# Minibinder design against a Roadblock/LC7 domain protein

The target is a Roadblock/LC7 domain-containing protein from a Nitrosopumilaceae archaeon.

Target sequence: MLSLLPAQITETLDKECAKWLKRSNVIFIRVLNPLGRPVSGGFKDKAPKMSKEREKTLFSQLRLDSTMRKEFNEYLGELDYTIAKRKKMTVISVPITDYLVVVAVKNEENAKKLAEKLIIKFGKIFA

Starting binder sequence: MTEEDKRLVAELDKERAEVLEAYRAVDKIAIKKDEEDENLEAETMILLNEYEALQDAIAKVIFG

Folding the sequences together gives this model.
Amino acid sequence: MLSLLPAQITETLDKECAKWLKRSNVIFIRVLNPLGRPVSGGFKDKAPKMSKEREKTLFSQLRLDSTMRKEFNEYLGELDYTIAKRKKMTVISVPITDYLVVVAVKNEENAKKLAEKLIIKFGKIFA
Amino acid sequence: MTEEDKRLVAELDKERAEVLEAYRAVDKIAIKKDEEDENLEAETMILLNEYEALQDAIAKVIFG
């Protein structure tokens, strides 16, 4: 049984995600629960359209990948973030607790710096 | 690793693959629904917990 986030935490997540969406190069930001369902964030108004089913599939796959990568934590250490550079955009994934923060950006020069900022901002919210 | 450890890992990995297949099947059904289905979400979460438990068991055999 999947627990719901306290309303105060959800409101804080919504405010932080809204700040990220104001960045000119951000295409979307989502906070995903353990099953990959979005609990906060969204797409920028002019972002390319994707069907609801394809969007849910993408996020389910990204969150499941985070679980599968834990297999090697004892040897490699815990995963801080991943950066996937795609031809159209860069996708940054940051696991925090059992949640996943996902940000897609265009023309990003320093994805590592964005990932570190995500860790700080969202890590404080889930603390 | 001993040969017994290798056999145990192979058995756990087989179970993990079966759980993952079940997880993907239930999750695919849950994703297609317009509204959240609490029973499907609970089943999906149970399968995810089973997957993670098998992953931990494999890691303990391999890494001690």
């Amino acid at each position: 049984m999947l627990s719901l986030l306290p309303a105060q935490i959800t409101e804080t997540l919504d405010k932080e995600c809204a700040k990220w969406l104001k960045r000119s190069n951000v295409i979307f930001i989502r906070v995903l629960n353990p099953l990959g369902r979005p609990v906060s964030g969204g797409f920028k108004d002019k972002a390319p359209k994707m069907s609801k089913e394809r969007e849910k599939t993408l996020f389910s796959q990204l969150r499941l990948d985070s679980t599968m990568r834990k297999e090697f934590n004892e040897y490699l250490g815990e995963l801080d973030y991943t950066i996937a550079k795609r031809k159209k955009m860069t996708v940054i994934s940051v696991p925090i607790t059992d949640y996943l923060v996902v940000v897609a950006v265009k023309n990003e020069e320093n994805a590592k710096k964005l990932a570190e900022k995500l860790i700080i901002k969202f890590g404080k919210i889930f603390a | 690793m001993t040969e017994e450890d290798k056999r145990l890992v192979a058995e756990l990995d087989k179970e993990r693959a079966e759980v993952l297949e079940a997880y993907r099947a239930v999750d695919k059904i849950a994703i297609k629904k317009d509204e959240e289905d609490e029973n499907l979400e609970a089943e999906t979460m149970i399968l995810l917990n089973e997957y993670e438990a098998l992953q931990d068991a494999i890691a303990k055999v391999i890494f001690g």

All structures and effects on binding described here are computed predictions, not measurements.

## Step 1: E41L

E41L comes out behind the starting design in the prediction. Glu41, on the binder's second helix, forms a salt bridge with Arg37 in a target loop. Leucine carries no charge and only grazes the target's Leu35 and Arg37. Binder Asp34 picks up a salt bridge with target Lys56, and binder Glu35 settles against Arg37, but a sizeable nonpolar side chain appears to be a poor neighbor for that arginine. Glu41 stays.

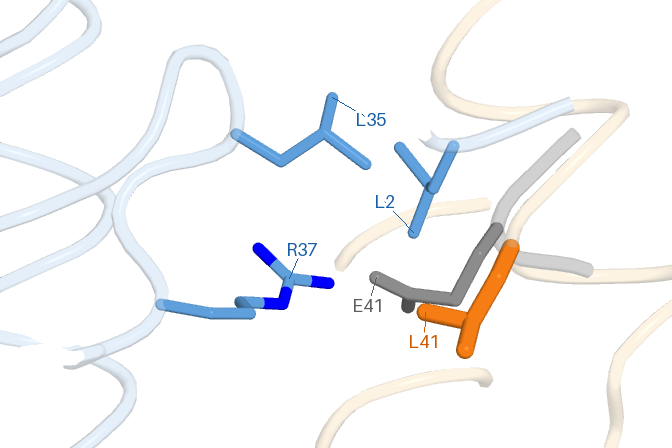
E41L beside target Leu35 and Arg37, with the old side chain in gray, the new one in orange and target residues in blue. In every panel, a dashed line is a polar contact in that particular model; some don't hold up in repeat predictions, and the text doesn't count them.

## Step 2: Y51N + Q55M

With Y51N + Q55M, the design comes out far behind in the prediction. Both positions lie on the binder's second helix. Tyr51 rests on the target's Thr67 and Met68, while Gln55 hydrogen-bonds to the backbone of Thr67 and lies against target Lys70 and Glu71. The variant cannot be placed reliably on the target, so its contacts are unknown. Asparagine lacks the broad ring of tyrosine and methionine lacks the amide of glutamine, and either loss could be responsible. Neither substitution is kept.

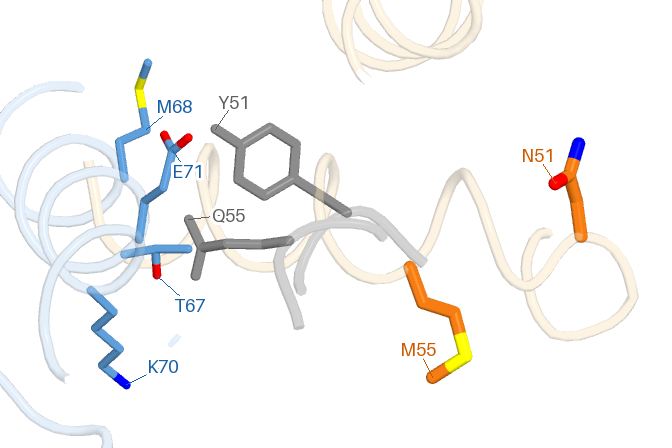
Y51N + Q55M laid onto the earlier design's pose, near target Thr67, Met68, Lys70 and Glu71.

## Step 3: R16K

R16K comes out level with the starting design in the prediction. On the binder's first helix, lysine makes the same salt bridge with target Glu71 that arginine does, so the two seem interchangeable here. Target Lys70 trades its contact with binder Gln55 for a salt bridge with binder Glu52. The starting design remains the best so far.

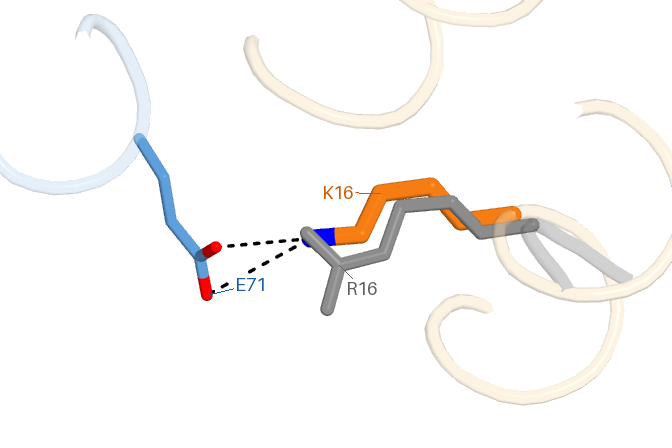
R16K next to target Glu71.

## Step 4: E52K

The prediction puts E52K behind. Glu52, on the binder's second helix, leans on target Thr67 and hydrogen-bonds to it. Lysine keeps the packing and reaches target Asp98 for a salt bridge, but the hydrogen bond goes, as does the contact between binder Leu48 and Thr67. The new charge pair apparently does not make up for a poorer fit around Thr67, and Glu52 is retained.

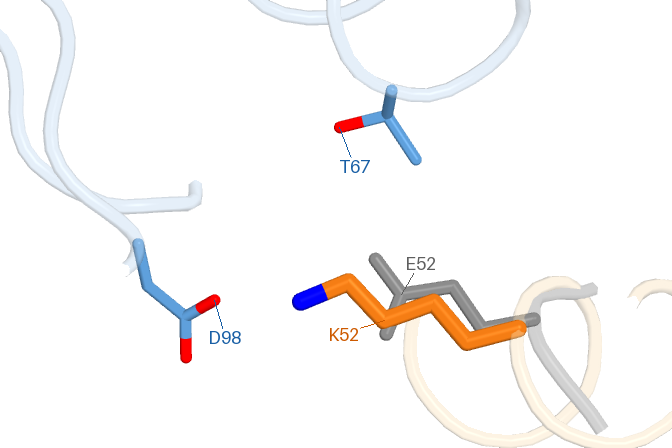
E52K with target Thr67 and Asp98.

## Step 5: I29K + A59R

I29K + A59R comes out ahead in the prediction and becomes the best design so far. Position 29, on the binder's first helix, has no lasting contact with the target as either isoleucine or lysine. Position 59, on the second helix, only brushes target Glu74 as either alanine or arginine. Added positive charge might suit the acidic stretch around Glu74, but the contacts do not explain the gain, and this step cannot separate the two substitutions.

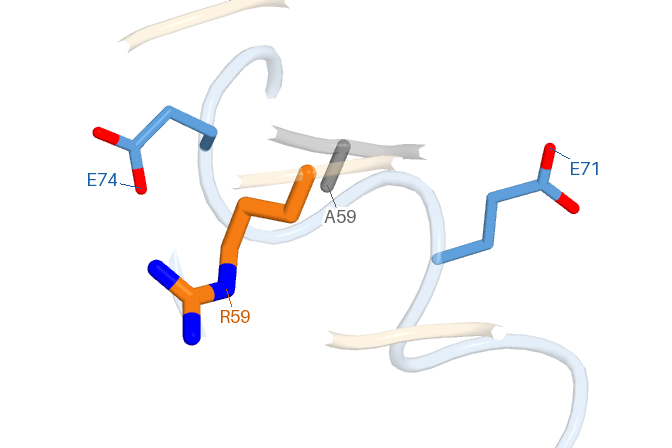
A59R near target Glu71 and Glu74.

## Step 6: R24L + I31A

R24L + I31A falls far behind the best design so far in the prediction. On the binder's first helix, Arg24 skims the target's Leu64 and Met68, whereas leucine skims only Leu64. Alanine at 31 still touches target Lys56, as isoleucine does. Further away, binder Leu20 loses its packing on Leu64 and binder Met45 comes off target Pro34. This suggests that both helices sit less snugly, though the cause could be either substitution. Both are dropped.

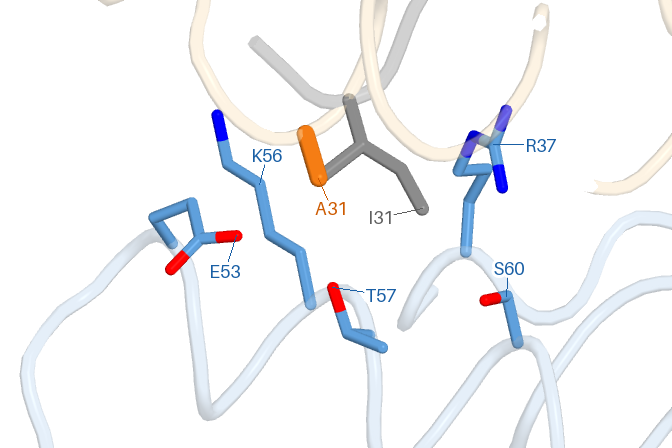
I31A among target Arg37, Glu53, Lys56, Thr57 and Ser60.

## Step 7: T44L

On its own, T44L comes out ahead in the prediction. Position 44, on the binder's second helix, rests against Leu35 in the target loop both before and after. Leucine replaces a short, partly polar side chain with a larger nonpolar one, which is probably a better match for Leu35.

The surrounding contacts shift too. Binder Tyr23 now meets Leu35, binder Leu20 reaches target Met68, and binder Ile31 takes over from Lys32 against target Glu53. In exchange, binder Leu48 leaves Leu35 and binder Met45 leaves target Pro34. Leu44 is carried forward.

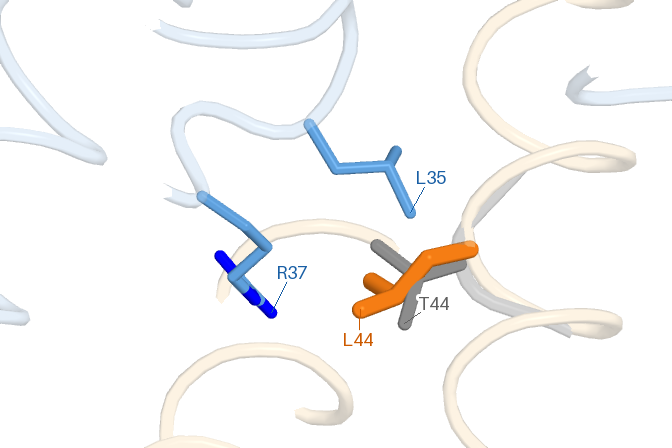
T44L beside target Leu35 and Arg37.

## Step 8: R24Q + R59E

In the prediction, R24Q + R59E ends up behind the best design so far. Binder Gln24 sits more firmly on target Leu64 than arginine does, but binder Leu20 loses target Met68. At binder position 59, where arginine now lies against target Glu74, glutamate keeps that contact and hydrogen-bonds to the backbone of Glu74, while bringing two negative charges together. Either the repulsion or the lost packing could account for the result. Both arginines stay.

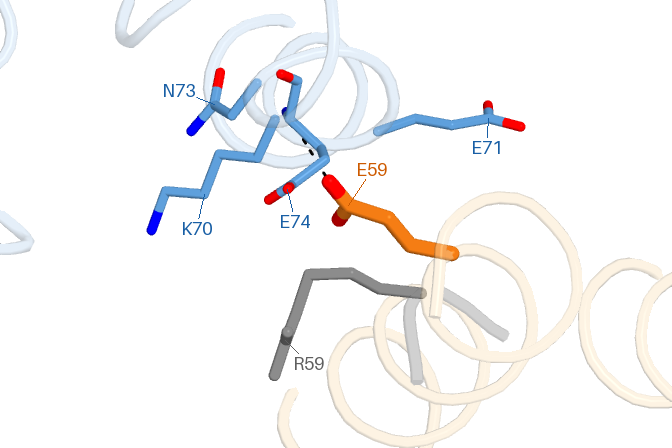
R59E near target Lys70, Glu71, Asn73 and Glu74.

## Step 9: F63I

F63I comes out behind in the prediction. Phe63, near the end of the binder's second helix, lies across the target's Glu74 and Tyr75. Isoleucine keeps Glu74 but misses Tyr75, and a new hydrogen bond from binder Gln55 to the backbone of target Met68 does not compensate. Since both side chains are nonpolar, the reach and flat face of the phenyl ring are probably what matter. Phe63 is retained.

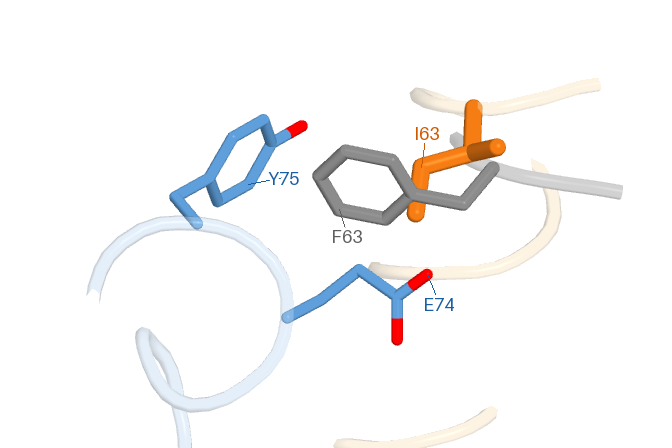
F63I with target Glu74 and Tyr75.

## Step 10: R24I + E41Y

The pair R24I + E41Y lands behind in the prediction and is not kept. Binder Tyr41 lies against the target's Leu35 and Arg37, with a hydrogen bond to the arginine in place of the glutamate's salt bridge. Binder Ile24 only grazes target Leu64, and binder Leu20 again loses target Met68. Binder Glu38 gains a contact with target Met1. The result fits the idea that bulk at position 41 is unhelpful, but the loss of Arg24 may also contribute.

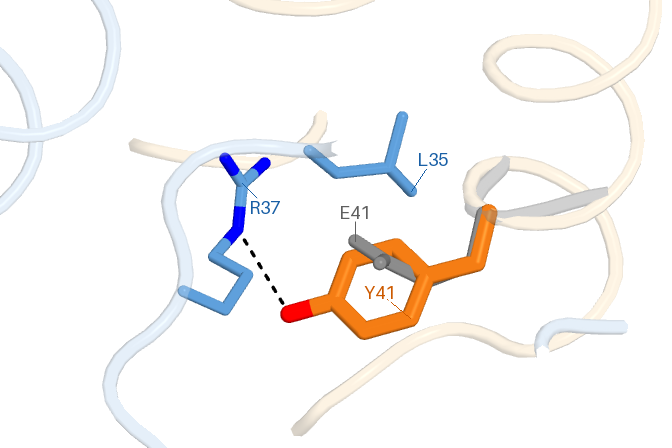
E41Y beside target Leu35 and Arg37.

## Step 11: R16Q + E41S

R16Q + E41S comes out even with the best design so far in the prediction, and is not adopted. Binder Gln16 gives up the salt bridge with target Glu71 and finds no regular partner. Binder Ser41 gives up the one with target Arg37 and only brushes target Leu35. Neither bridge therefore seems essential in this design. The setbacks with leucine and tyrosine at 41 may owe more to their bulk and nonpolar surface than to the missing charge.

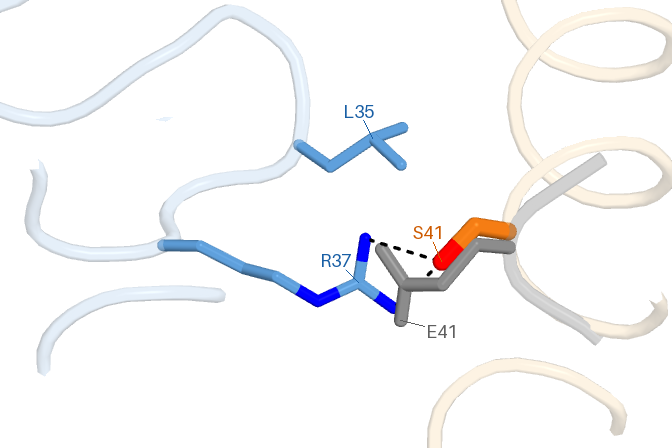
E41S near target Leu35 and Arg37.

## Step 12: E52R

E52R comes out behind in the prediction, so Glu52 stays. Like lysine in step 4, arginine at this binder position forms a salt bridge with target Asp98. It also abandons the packing on target Thr67 and comes close to the like charge of target Arg63. Both positive residues weaken the contact with Thr67, which suggests that staying seated there is worth more than reaching Asp98.

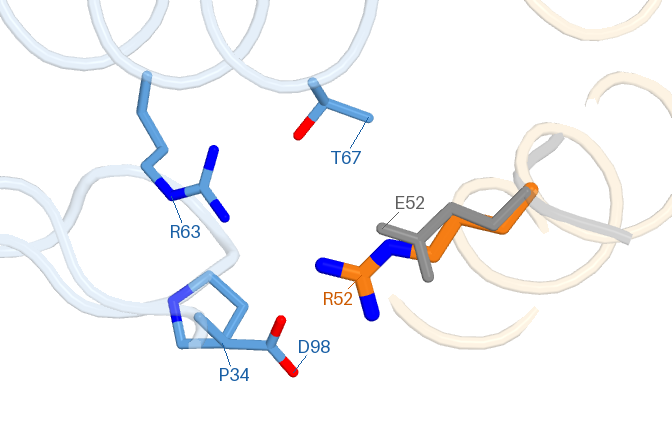
E52R among target Pro34, Arg63, Thr67 and Asp98.

## Step 13: R16K + E36I

R16K + E36I moves ahead in the prediction and becomes the best design so far. Binder Lys16 preserves the salt bridge with target Glu71. Position 36, in the loop between the binder's helices, makes no persistent target contact before or after. Elsewhere, binder Arg24 settles onto target Leu64, and binder Gln55 exchanges its packing on target Lys70 and Glu71 for a hydrogen bond to the backbone of target Met68. Binder Asp13 also comes near the like-charged Glu71.

R16K alone made no difference in step 3, which points toward E36I, perhaps acting through the shape or charge of the loop. That comparison used an earlier design, however, so the credit is uncertain.

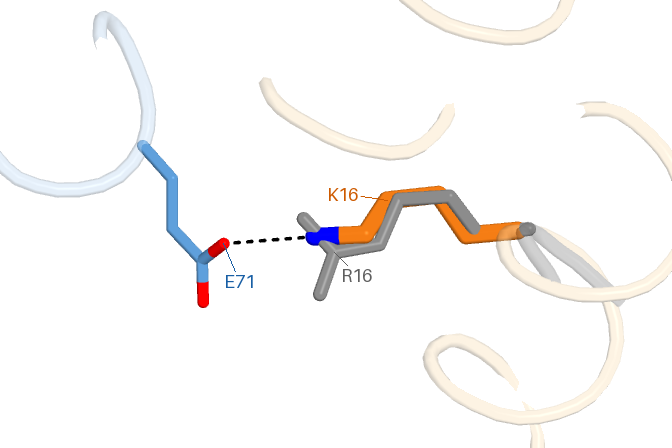
R16K and target Glu71.

## Step 14: I31N

The prediction leaves I31N level with the best design so far. Ile31, toward the end of the binder's first helix, lies against the target's Glu53 and Lys56. Asparagine keeps Lys56, loses Glu53 and adds a hydrogen bond to target Ser60. This polar patch seems to accept hydrogen bonding about as readily as nonpolar packing. Ile31 stays.

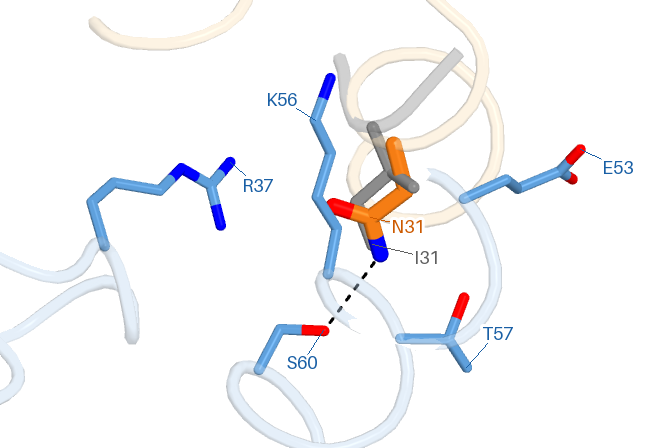
I31N among target Arg37, Glu53, Lys56, Thr57 and Ser60.

## Step 15: D27N + E41Y

D27N + E41Y comes out far behind in the prediction and is discarded. Asp27 on the binder's first helix and Glu41 on its second both form salt bridges with target Arg37. Asn27 keeps the aspartate's hydrogen bond to target Ser60 but cannot supply the charge, and Tyr41 simply rests on target Leu35 and Arg37. Binder Ile36 moves against the arginine, and binder Gln55 loses its bond to the target's Met68 backbone.

The drop is larger than with Tyr41 in step 10, where Asp27 was present. A likely reason is that Arg37 needs an acidic partner, although D27N is not tested alone.

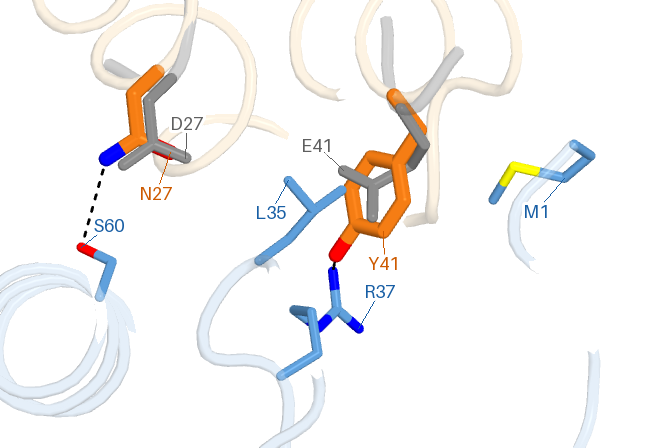
D27N + E41Y with target Met1, Leu35, Arg37 and Ser60.

## Step 16: R59H + F63H

With R59H + F63H, the design slips behind in the prediction, and neither substitution is kept. Both binder histidines touch target Glu74, as the residues they replace do, and they add hydrogen bonds to it. However, His63 misses target Tyr75, and binder Gln55 loses its bond to the target's Met68 backbone. A salt bridge appears between binder Glu52 and target Lys70. The missing Tyr75 contact echoes step 9 and is a plausible cause, though His59 may share the responsibility.

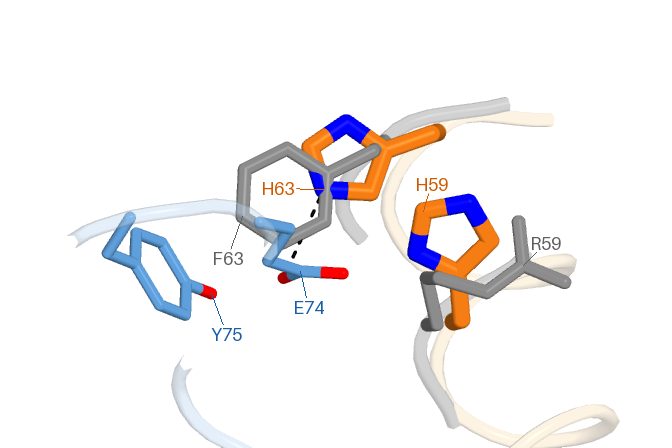
R59H + F63H near target Glu74 and Tyr75.

## Step 17: A30L

A30L comes out behind in the prediction. Ala30, on the binder's first helix, only just reaches target Arg37. Leucine presses against the arginine, and the salt bridge from binder Glu41 disappears. Because losing that bridge was tolerated in step 11, the more likely problem is nonpolar bulk crowding Arg37. Ala30 is retained.

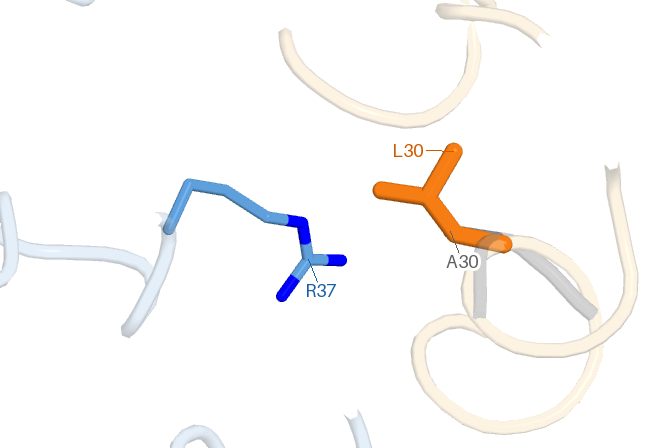
A30L next to target Arg37.

## Step 18: I31V

I31V comes out about even in the prediction. The shorter valine keeps the binder's contact with target Lys56 and no longer reaches target Glu53. Together with the asparagine in step 14, this suggests that touching Glu53 from this position adds little. The best design so far is unchanged.

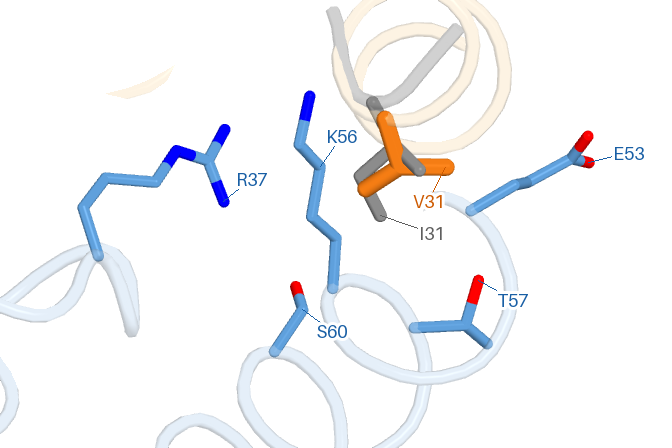
I31V among target Arg37, Glu53, Lys56, Thr57 and Ser60.

## Step 19: R59A

R59A, a return to the starting residue, comes out level in the prediction. Binder Arg59 lies against target Glu74, which alanine only grazes, and binder Glu52 regains its hydrogen bond to target Thr67. Arg59 stays, but it appears dispensable. This hints that I29K mattered more in step 5, although the design has changed since then.

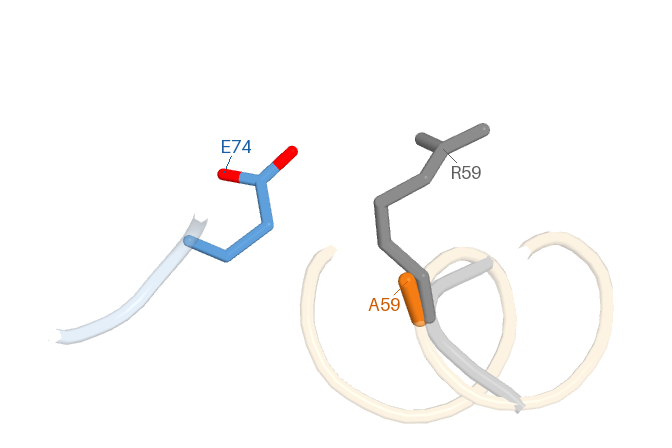
R59A near target Glu74.

## The final design

The best design overall is the one from step 13, carrying R16K + I29K + E36I + T44L + A59R. It comes out far ahead of the starting design in the prediction, and its interface is modelled with confidence.

Final binder sequence: MTEEDKRLVAELDKEKAEVLEAYRAVDKKAIKKDEIDENLEAELMILLNEYEALQDAIRKVIFG

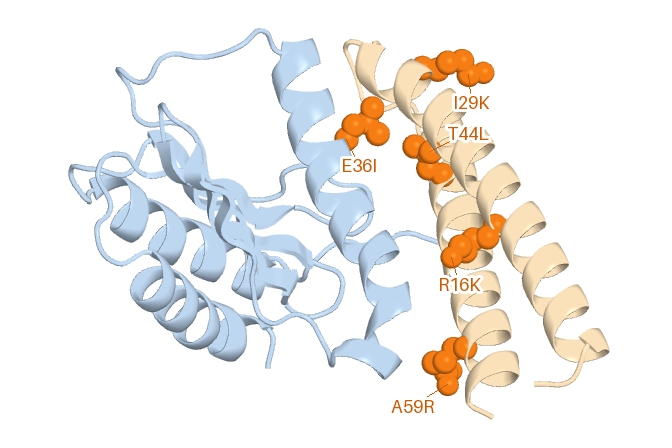
The whole final complex, with the target in pale blue, the binder in pale orange and the side chains that differ from the start as orange spheres.

## What this target wants from a binder

The predictions favor nonpolar cover for the target's Pro34, Leu35, Leu64 and Met68, supplied by binder Leu20, Tyr23, Leu44, Met45, Leu48 and Tyr51. Leucine at 44 is the only gain traced to a single substitution. Further along the binder's second helix, they favor keeping Tyr51 and Gln55 together at target Thr67 and Met68, glutamate over lysine or arginine at 52, and phenylalanine at 63 to reach target Tyr75.

Around target Arg37, the predictions favor an acidic partner and little crowding. That means keeping binder Asp27, a small residue at 30, and glutamate or serine at 41 in preference to leucine or tyrosine. Binder Arg24 also looks worth keeping, since every variant that replaces it falls behind, though always with a second substitution.

Binder positions 16, 31 and 59 are more forgiving, but the pairs containing alanine at 31, or glutamate or histidine at 59, fall behind. Lys29 and Ile36 accompany predicted gains without any lasting target contact. Extra salt bridges and hydrogen bonds are not enough to improve predicted binding when they come at the cost of packing on target Thr67 or Tyr75.